Mutations in a minibinder against a Methanoregula response regulator receiver protein

The target was a response regulator receiver protein from Methanoregula, with this sequence: MDKIAVIDDDPSIVEVFSQTLTFFGYDTCTFTDPAVALASLPCEDPAPSLILLDLMMSPITGLQFLEEQKKSTSINGIPVIIVSAWDLPPEDRQRFGGVIADVIRKPVHPRDLAGCIQTALDREKTGSADQQ

The starting minibinder was: GEERAERLRERLKRIIIEGEEISEEEAEELLEEIREVIKSVKDLELLKELARAYIIISYYIAGLNPSLFKRYLKEIRDAYDESIDANIEYLENN

The two are predicted to dock like this:
Amino acid sequence: MDKIAVIDDDPSIVEVFSQTLTFFGYDTCTFTDPAVALASLPCEDPAPSLILLDLMMSPITGLQFLEEQKKSTSINGIPVIIVSAWDLPPEDRQRFGGVIADVIRKPVHPRDLAGCIQTALDREKTGSADQQ
Amino acid sequence: GEERAERLRERLKRIIIEGEEISEEEAEELLEEIREVIKSVKDLELLKELARAYIIISYYIAGLNPSLFKRYLKEIRDAYDESIDANIEYLENN
Repeated sequence: MDKIAVIDDDPSIVEVFSQTLTFFGYDTCTFTDPAVALASLPCEDPAPSLILLDLMMSPITGLQFLEEQKKSTSINGIPVIIVSAWDLPPEDRQRFGGVIADVIRKPVHPRDLAGCIQTALDREKTGSADQQ
Repeated sequence: GEERAERLRERLKRIIIEGEEISEEEAEELLEEIREVIKSVKDLELLKELARAYIIISYYIAGLNPSLFKRYLKEIRDAYDESIDANIEYLENN
């Protein structure tokens, strides 16, 4: 069973995403504070297979999470799906392209969210979804 | 009773998992039906599944803004607690 980390500073949104992922058969770990997530994720057992990150927390805080993740040898390999009402500027998308697996604007259906997660997980298992 | 709740659960799975499309108006009608049905459900797992589906439909399909979504969370919690209290009263009287 894959474990998905959910990072959003709104407890209601964290609950919604956790309930959604549970409905689709994933395990979850949840964080309302990205600093706590950065400290805790290296020690998670089992390690999360994917991170669901909301930029709506704070544009600086969400990007700061990605900056710190990129520097961390223990978690820099975990793919990130961004779920946000805000567009990610192309500069930031390119800069974090090594960790960002997808960007979802306003998910309109929980099945589509689950589908994006599964696609990202499947790419990691094939191990060849790199810089082509 | 529980048969109605089971049929509702199966409808909710088609919408959430299989992607059956419904309108915002149909979603609101489903949310009202869940609140009514959950009050009489005694099966804890079914209760949890219905409450979870309520949360998912409220957020993703009914298109609620954050203030209304938080209000709907409170509504389902209140209905869930009422159902638990009613089941406890039944057991205490039998």

All structures and effects on binding described here were computed, and none has been tested by experiment.

The first candidate carried R52V, in the binder's third helix, and it underperformed the starting design in silico. The arginine had hydrogen-bonded to target Q19 and lain against Q19, T22 and F23. Valine is too short to span that surface and has no polar group to offer the glutamine, which may be why the complex could no longer be modeled with confidence.

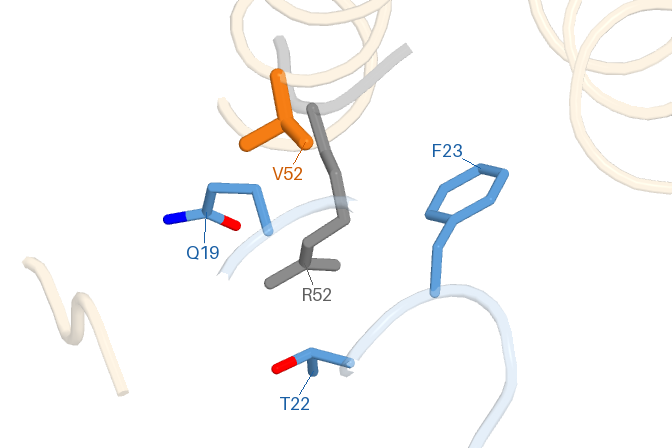
R52V beside target Q19, T22 and F23, with the old side chain in gray, the new one in orange and target residues in blue. These views use one predicted model apiece and draw its polar contacts as dashes; the discussion ignores those that don't recur across predictions.

F69W, in the fourth helix, was also expected to hurt binding. Binder F69 had rested on target S12 and V16, whereas the tryptophan variant had no reliable placement. Both side chains are aromatic, so the likelier problem was fitting the larger indole against the target helix.

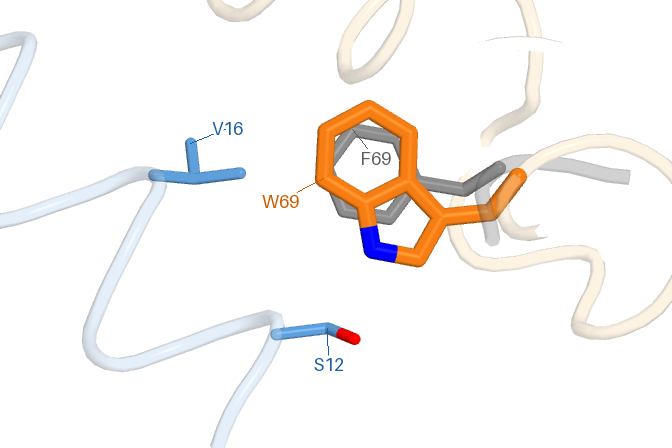
F69W with target S12 and V16.

R52K was expected to give a weaker binder than the starting design. Lysine kept the positive charge and much of the length, yet the binding mode became uncertain. Charge alone was apparently insufficient, and the flat guanidinium group of arginine may be better at bonding to target Q19 while the side chain covers T22 and F23.

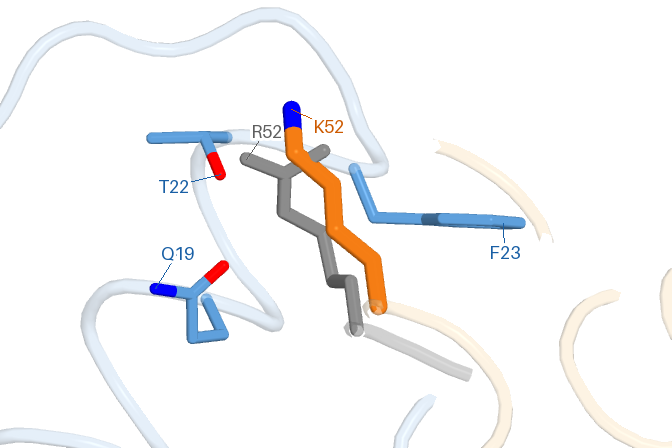
R52K with target Q19, T22 and F23.

The next candidate, R52Y, underperformed in silico as well. A tyrosine could in principle stack on target F23 and offer its hydroxyl to Q19, but no dependable complex emerged. Its rigid ring probably could not follow the path that the flexible arginine had taken.

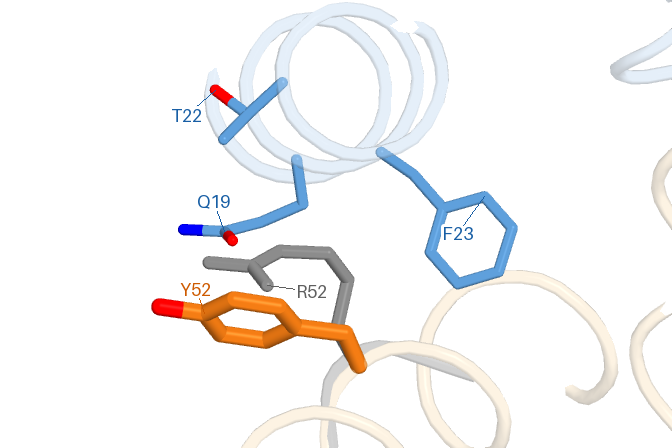
R52Y with target Q19, T22 and F23.

I17R, in the first helix, outperformed the starting design in silico and became the current lead. The isoleucine had touched target F23 and F24 and made a backbone hydrogen bond to R111; the arginine kept only F23. Elsewhere, binder K13 gained contact with target F23, binder I56 with Q19, and binder Y59 with P107, while binder Y60 lost its packing against target F17 and T20 and its hydrogen bond to T20. The local losses do not explain the gain, which may instead have come from the binder settling differently across the site.

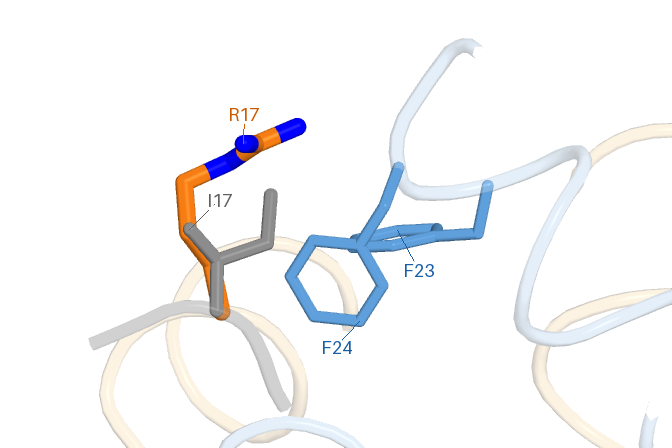
I17R with target F23 and F24.

On that background, K13Q in the first helix made no appreciable difference in silico and was not kept. Glutamine leaned on target F23 as lysine had, suggesting that the aliphatic stem mattered more than the charge. Binder R17 picked up a hydrogen bond to the backbone of F23, without evident benefit.

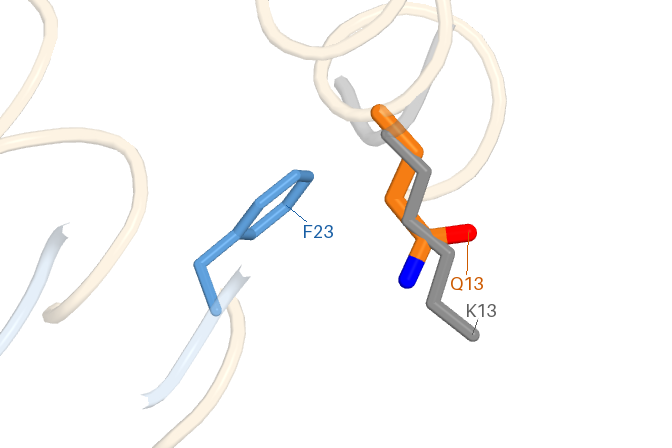
K13Q with target F23.

R77E, in the fourth helix, was expected neither to help nor to hurt, so the arginine stayed. It had formed a salt bridge with target E15, and the glutamate made no lasting contact with the target. Since even reversing the charge was tolerated, the bridge probably contributed little, as is common for ion pairs exposed to water.

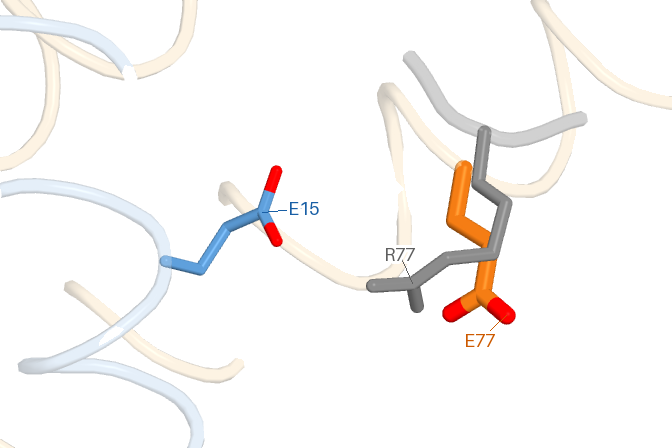
R77E with target E15.

The E18Q candidate performed on a par with the current lead in silico and was set aside. This first-helix residue hydrogen-bonded to target R111 through its backbone both before and after the mutation. Such a bond needs no particular side chain, which would explain why removing the negative charge had so little effect.

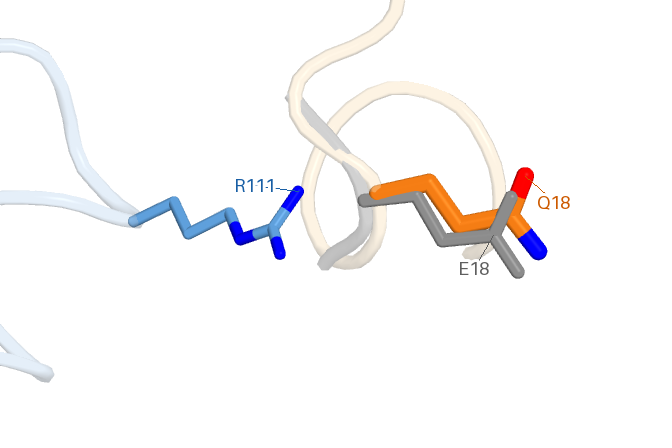
E18Q with target R111.

R52W was expected to make a much weaker binder. In the current lead, R52 still bonded to target Q19 and lay across Q19 and F23; with tryptophan, the binder had no well-defined position. Valine, lysine, tyrosine and tryptophan had now all fallen short, suggesting that the site favored arginine's particular combination of reach, flexibility and hydrogen-bonding geometry.

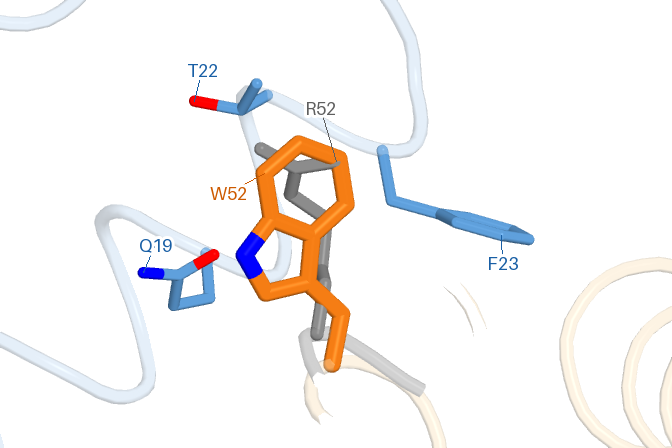
R52W with target Q19, T22 and F23.

Y59R, in the third helix, underperformed the current lead by a wide margin in silico. The tyrosine had sat among target I13, V16, F17 and P107, a thoroughly nonpolar patch. No trustworthy arrangement was found for the arginine variant, presumably because it gave up the ring's packing and brought a charge to a surface unable to compensate for it.

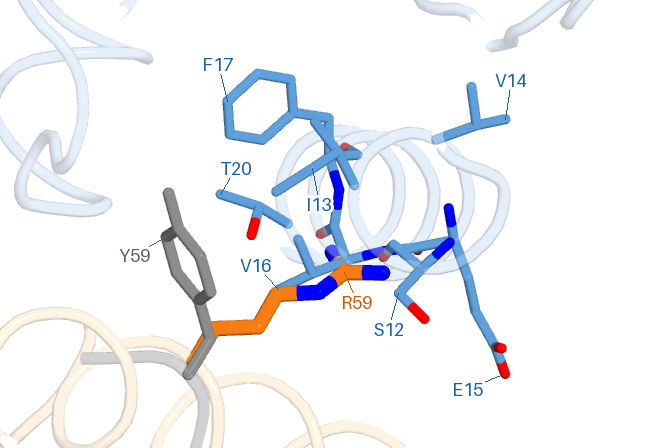
Y59R overlaid on the earlier design's pose, with target S12 through F17 and T20.

G19R, in the loop after the first helix, was expected to hurt badly. The glycine had only grazed target H109 and R111, and the mutant could not be placed with any certainty. An arginine might crowd that edge of the site, repel target R111, or disturb a turn that needs glycine's backbone freedom. The contacts did not distinguish among these possibilities.

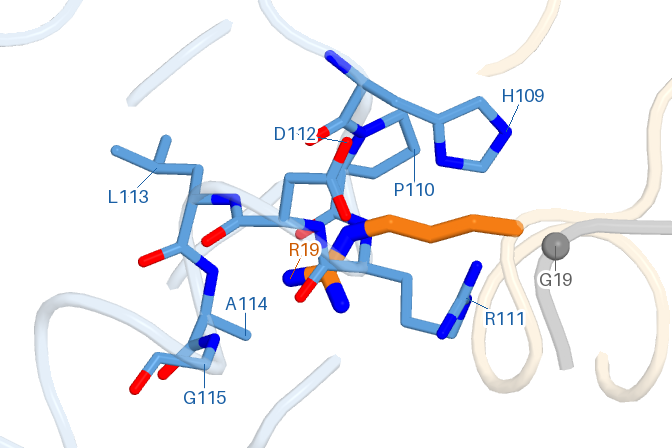
G19R overlaid on the earlier design's pose, with target H109 through G115.

With R77F, predicted binding was essentially unchanged, and the current lead stood. The phenyl ring rested against target E15 in place of the salt bridge. That a positive, a negative and a nonpolar residue all fared alike reinforced the impression that the original ion pair had added little.

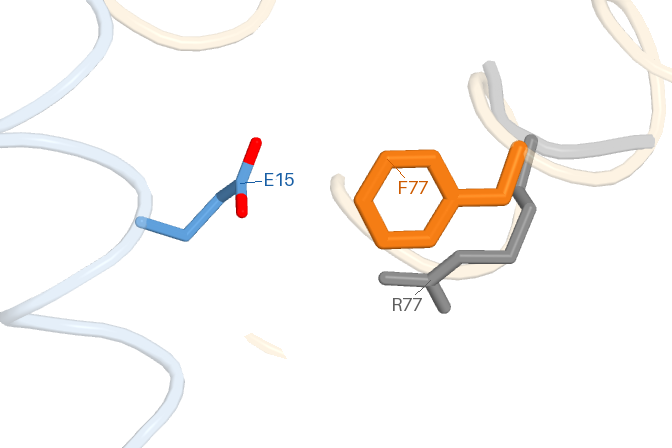
R77F with target E15.

I55H, in the third helix, produced a candidate expected to be a far weaker binder. Isoleucine had fitted against target V16 and Q19, and replacing it left the geometry of the complex unresolved. A flat, polar imidazole was probably a poor substitute for a branched hydrocarbon beside the valine, particularly if its nitrogens were buried without partners.

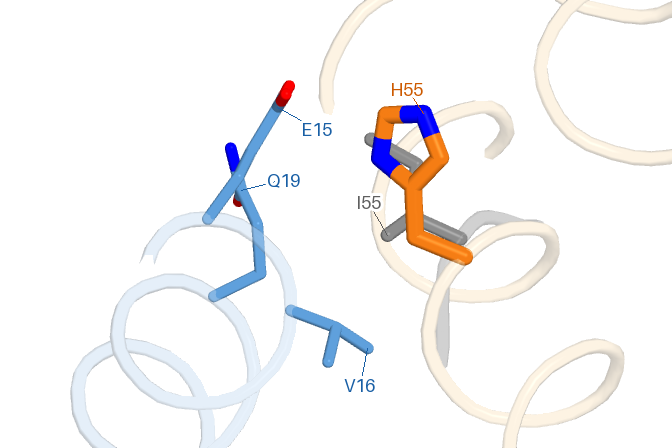
I55H with target E15, V16 and Q19.

R77H strongly outperformed the current lead in silico and was carried forward alongside I17R. The salt bridge to target E15 gave way to a hydrogen bond and packing against the same glutamate. Phenylalanine had supplied packing alone to no advantage, so the benefit plausibly came from making a directed polar contact with a compact ring, which has less freedom to lose on binding than arginine does.

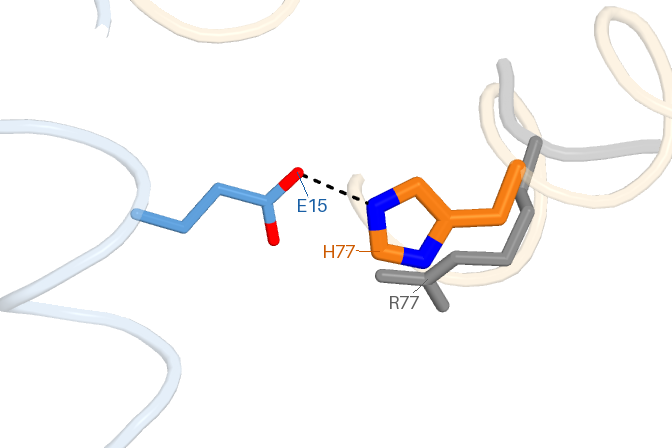
R77H with target E15.

L73F, a turn away on the fourth helix, was expected to hurt relative to this new lead and was dropped. Leucine had touched target S12, and phenylalanine reached E15 as well. Binder I16 gained contact with target P110, but binder Y59 lost target F17. The larger ring may have shifted the binder enough to loosen the packing around Y59, a cost that the added contacts apparently did not repay.

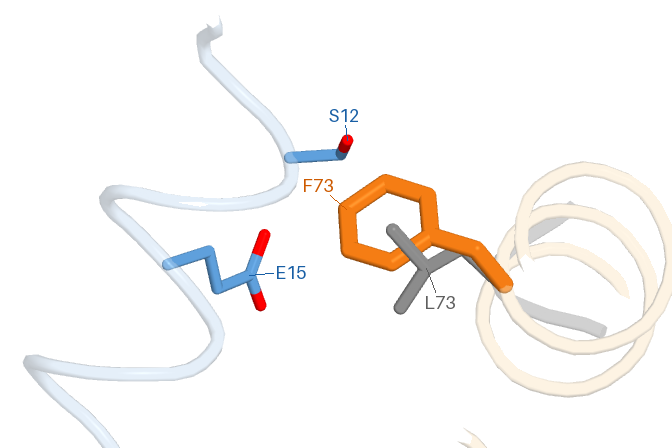
L73F with target S12 and E15.

L64K, in the loop between the third and fourth helices, was expected to give a stronger binder, and this candidate became the current lead. Lysine preserved the leucine's contact with target P107, while binder Y59 now also reached target V108. Lysine's methylene groups can cover a proline and leave the amine in water, which may suit a loop position better than leucine. The broader seating of Y59 could also have contributed.

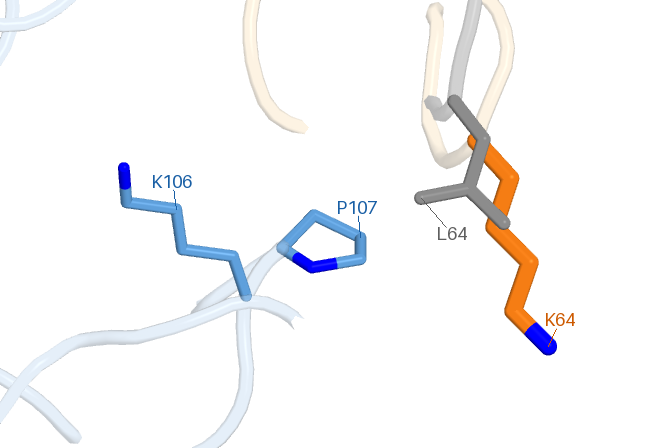
L64K with target K106 and P107.

H77R restored the original residue and underperformed markedly in silico, so histidine was retained. H77 had hydrogen-bonded to target E15, whereas arginine in this background held no persistent contact with the target, not even its former salt bridge. The reversal supported the view that histidine's bond to E15 mattered, with either leucine or lysine at binder position 64.

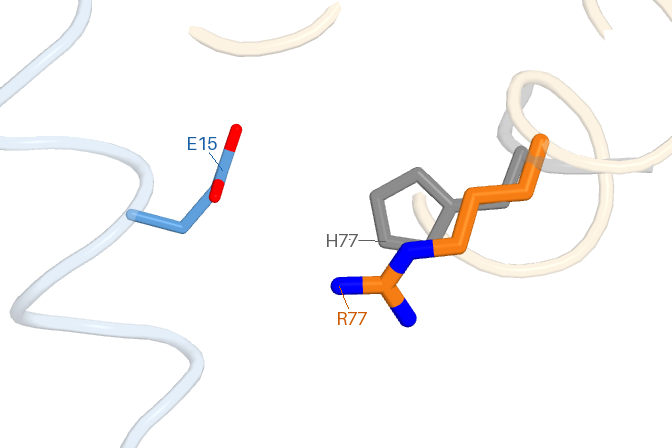
H77R with target E15.

The best design overall combined I17R, L64K and R77H. It had a confidently modeled interface and was expected to be a much stronger binder than the starting design. Its sequence was: GEERAERLRERLKRIIREGEEISEEEAEELLEEIREVIKSVKDLELLKELARAYIIISYYIAGKNPSLFKRYLKEIHDAYDESIDANIEYLENN

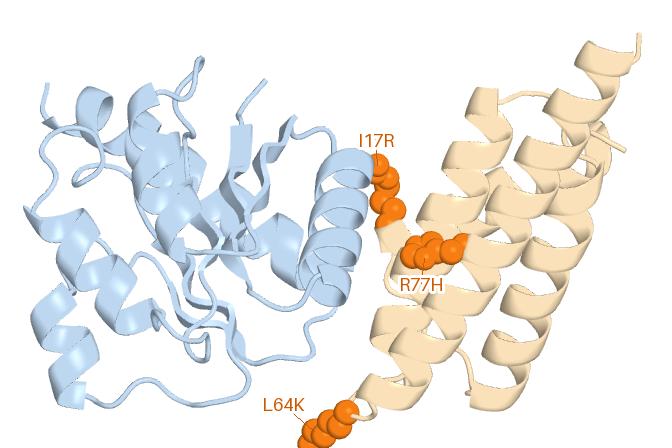
The whole final complex, with the target in pale blue, the binder in pale orange and the side chains from I17R, L64K and R77H as orange spheres.

Taken together, the predictions favored a binder that laid its third helix over the target's largely nonpolar surface from I13 to F23. That meant an aromatic Y59 against target I13, V16, F17, P107 and V108, an aliphatic I55 against V16 and Q19, and arginine at 52 to bond to Q19 while covering T22 and F23. Binder I56 and Y60 extended this face toward target P110, and binder I16 covered F23 and F24, though none of these was varied. On the fourth helix, the preference was for histidine at 77, bonded to target E15, with F69 and L73 kept at their original size against S12. Binder K70, also untested, formed a salt bridge with target D10.

Around the edges, the predictions favored long side chains with charged tips, R17 on target F23 and K64 on target P107, and they tolerated glutamine at binder positions 13 and 18. They argued against replacing R52, even with lysine, against putting histidine at 55 or arginine at 59 into the nonpolar center, against enlarging 69 or 73, and against exchanging the loop's G19 for arginine. An extra contact or a complementary charge did not by itself signal better predicted binding.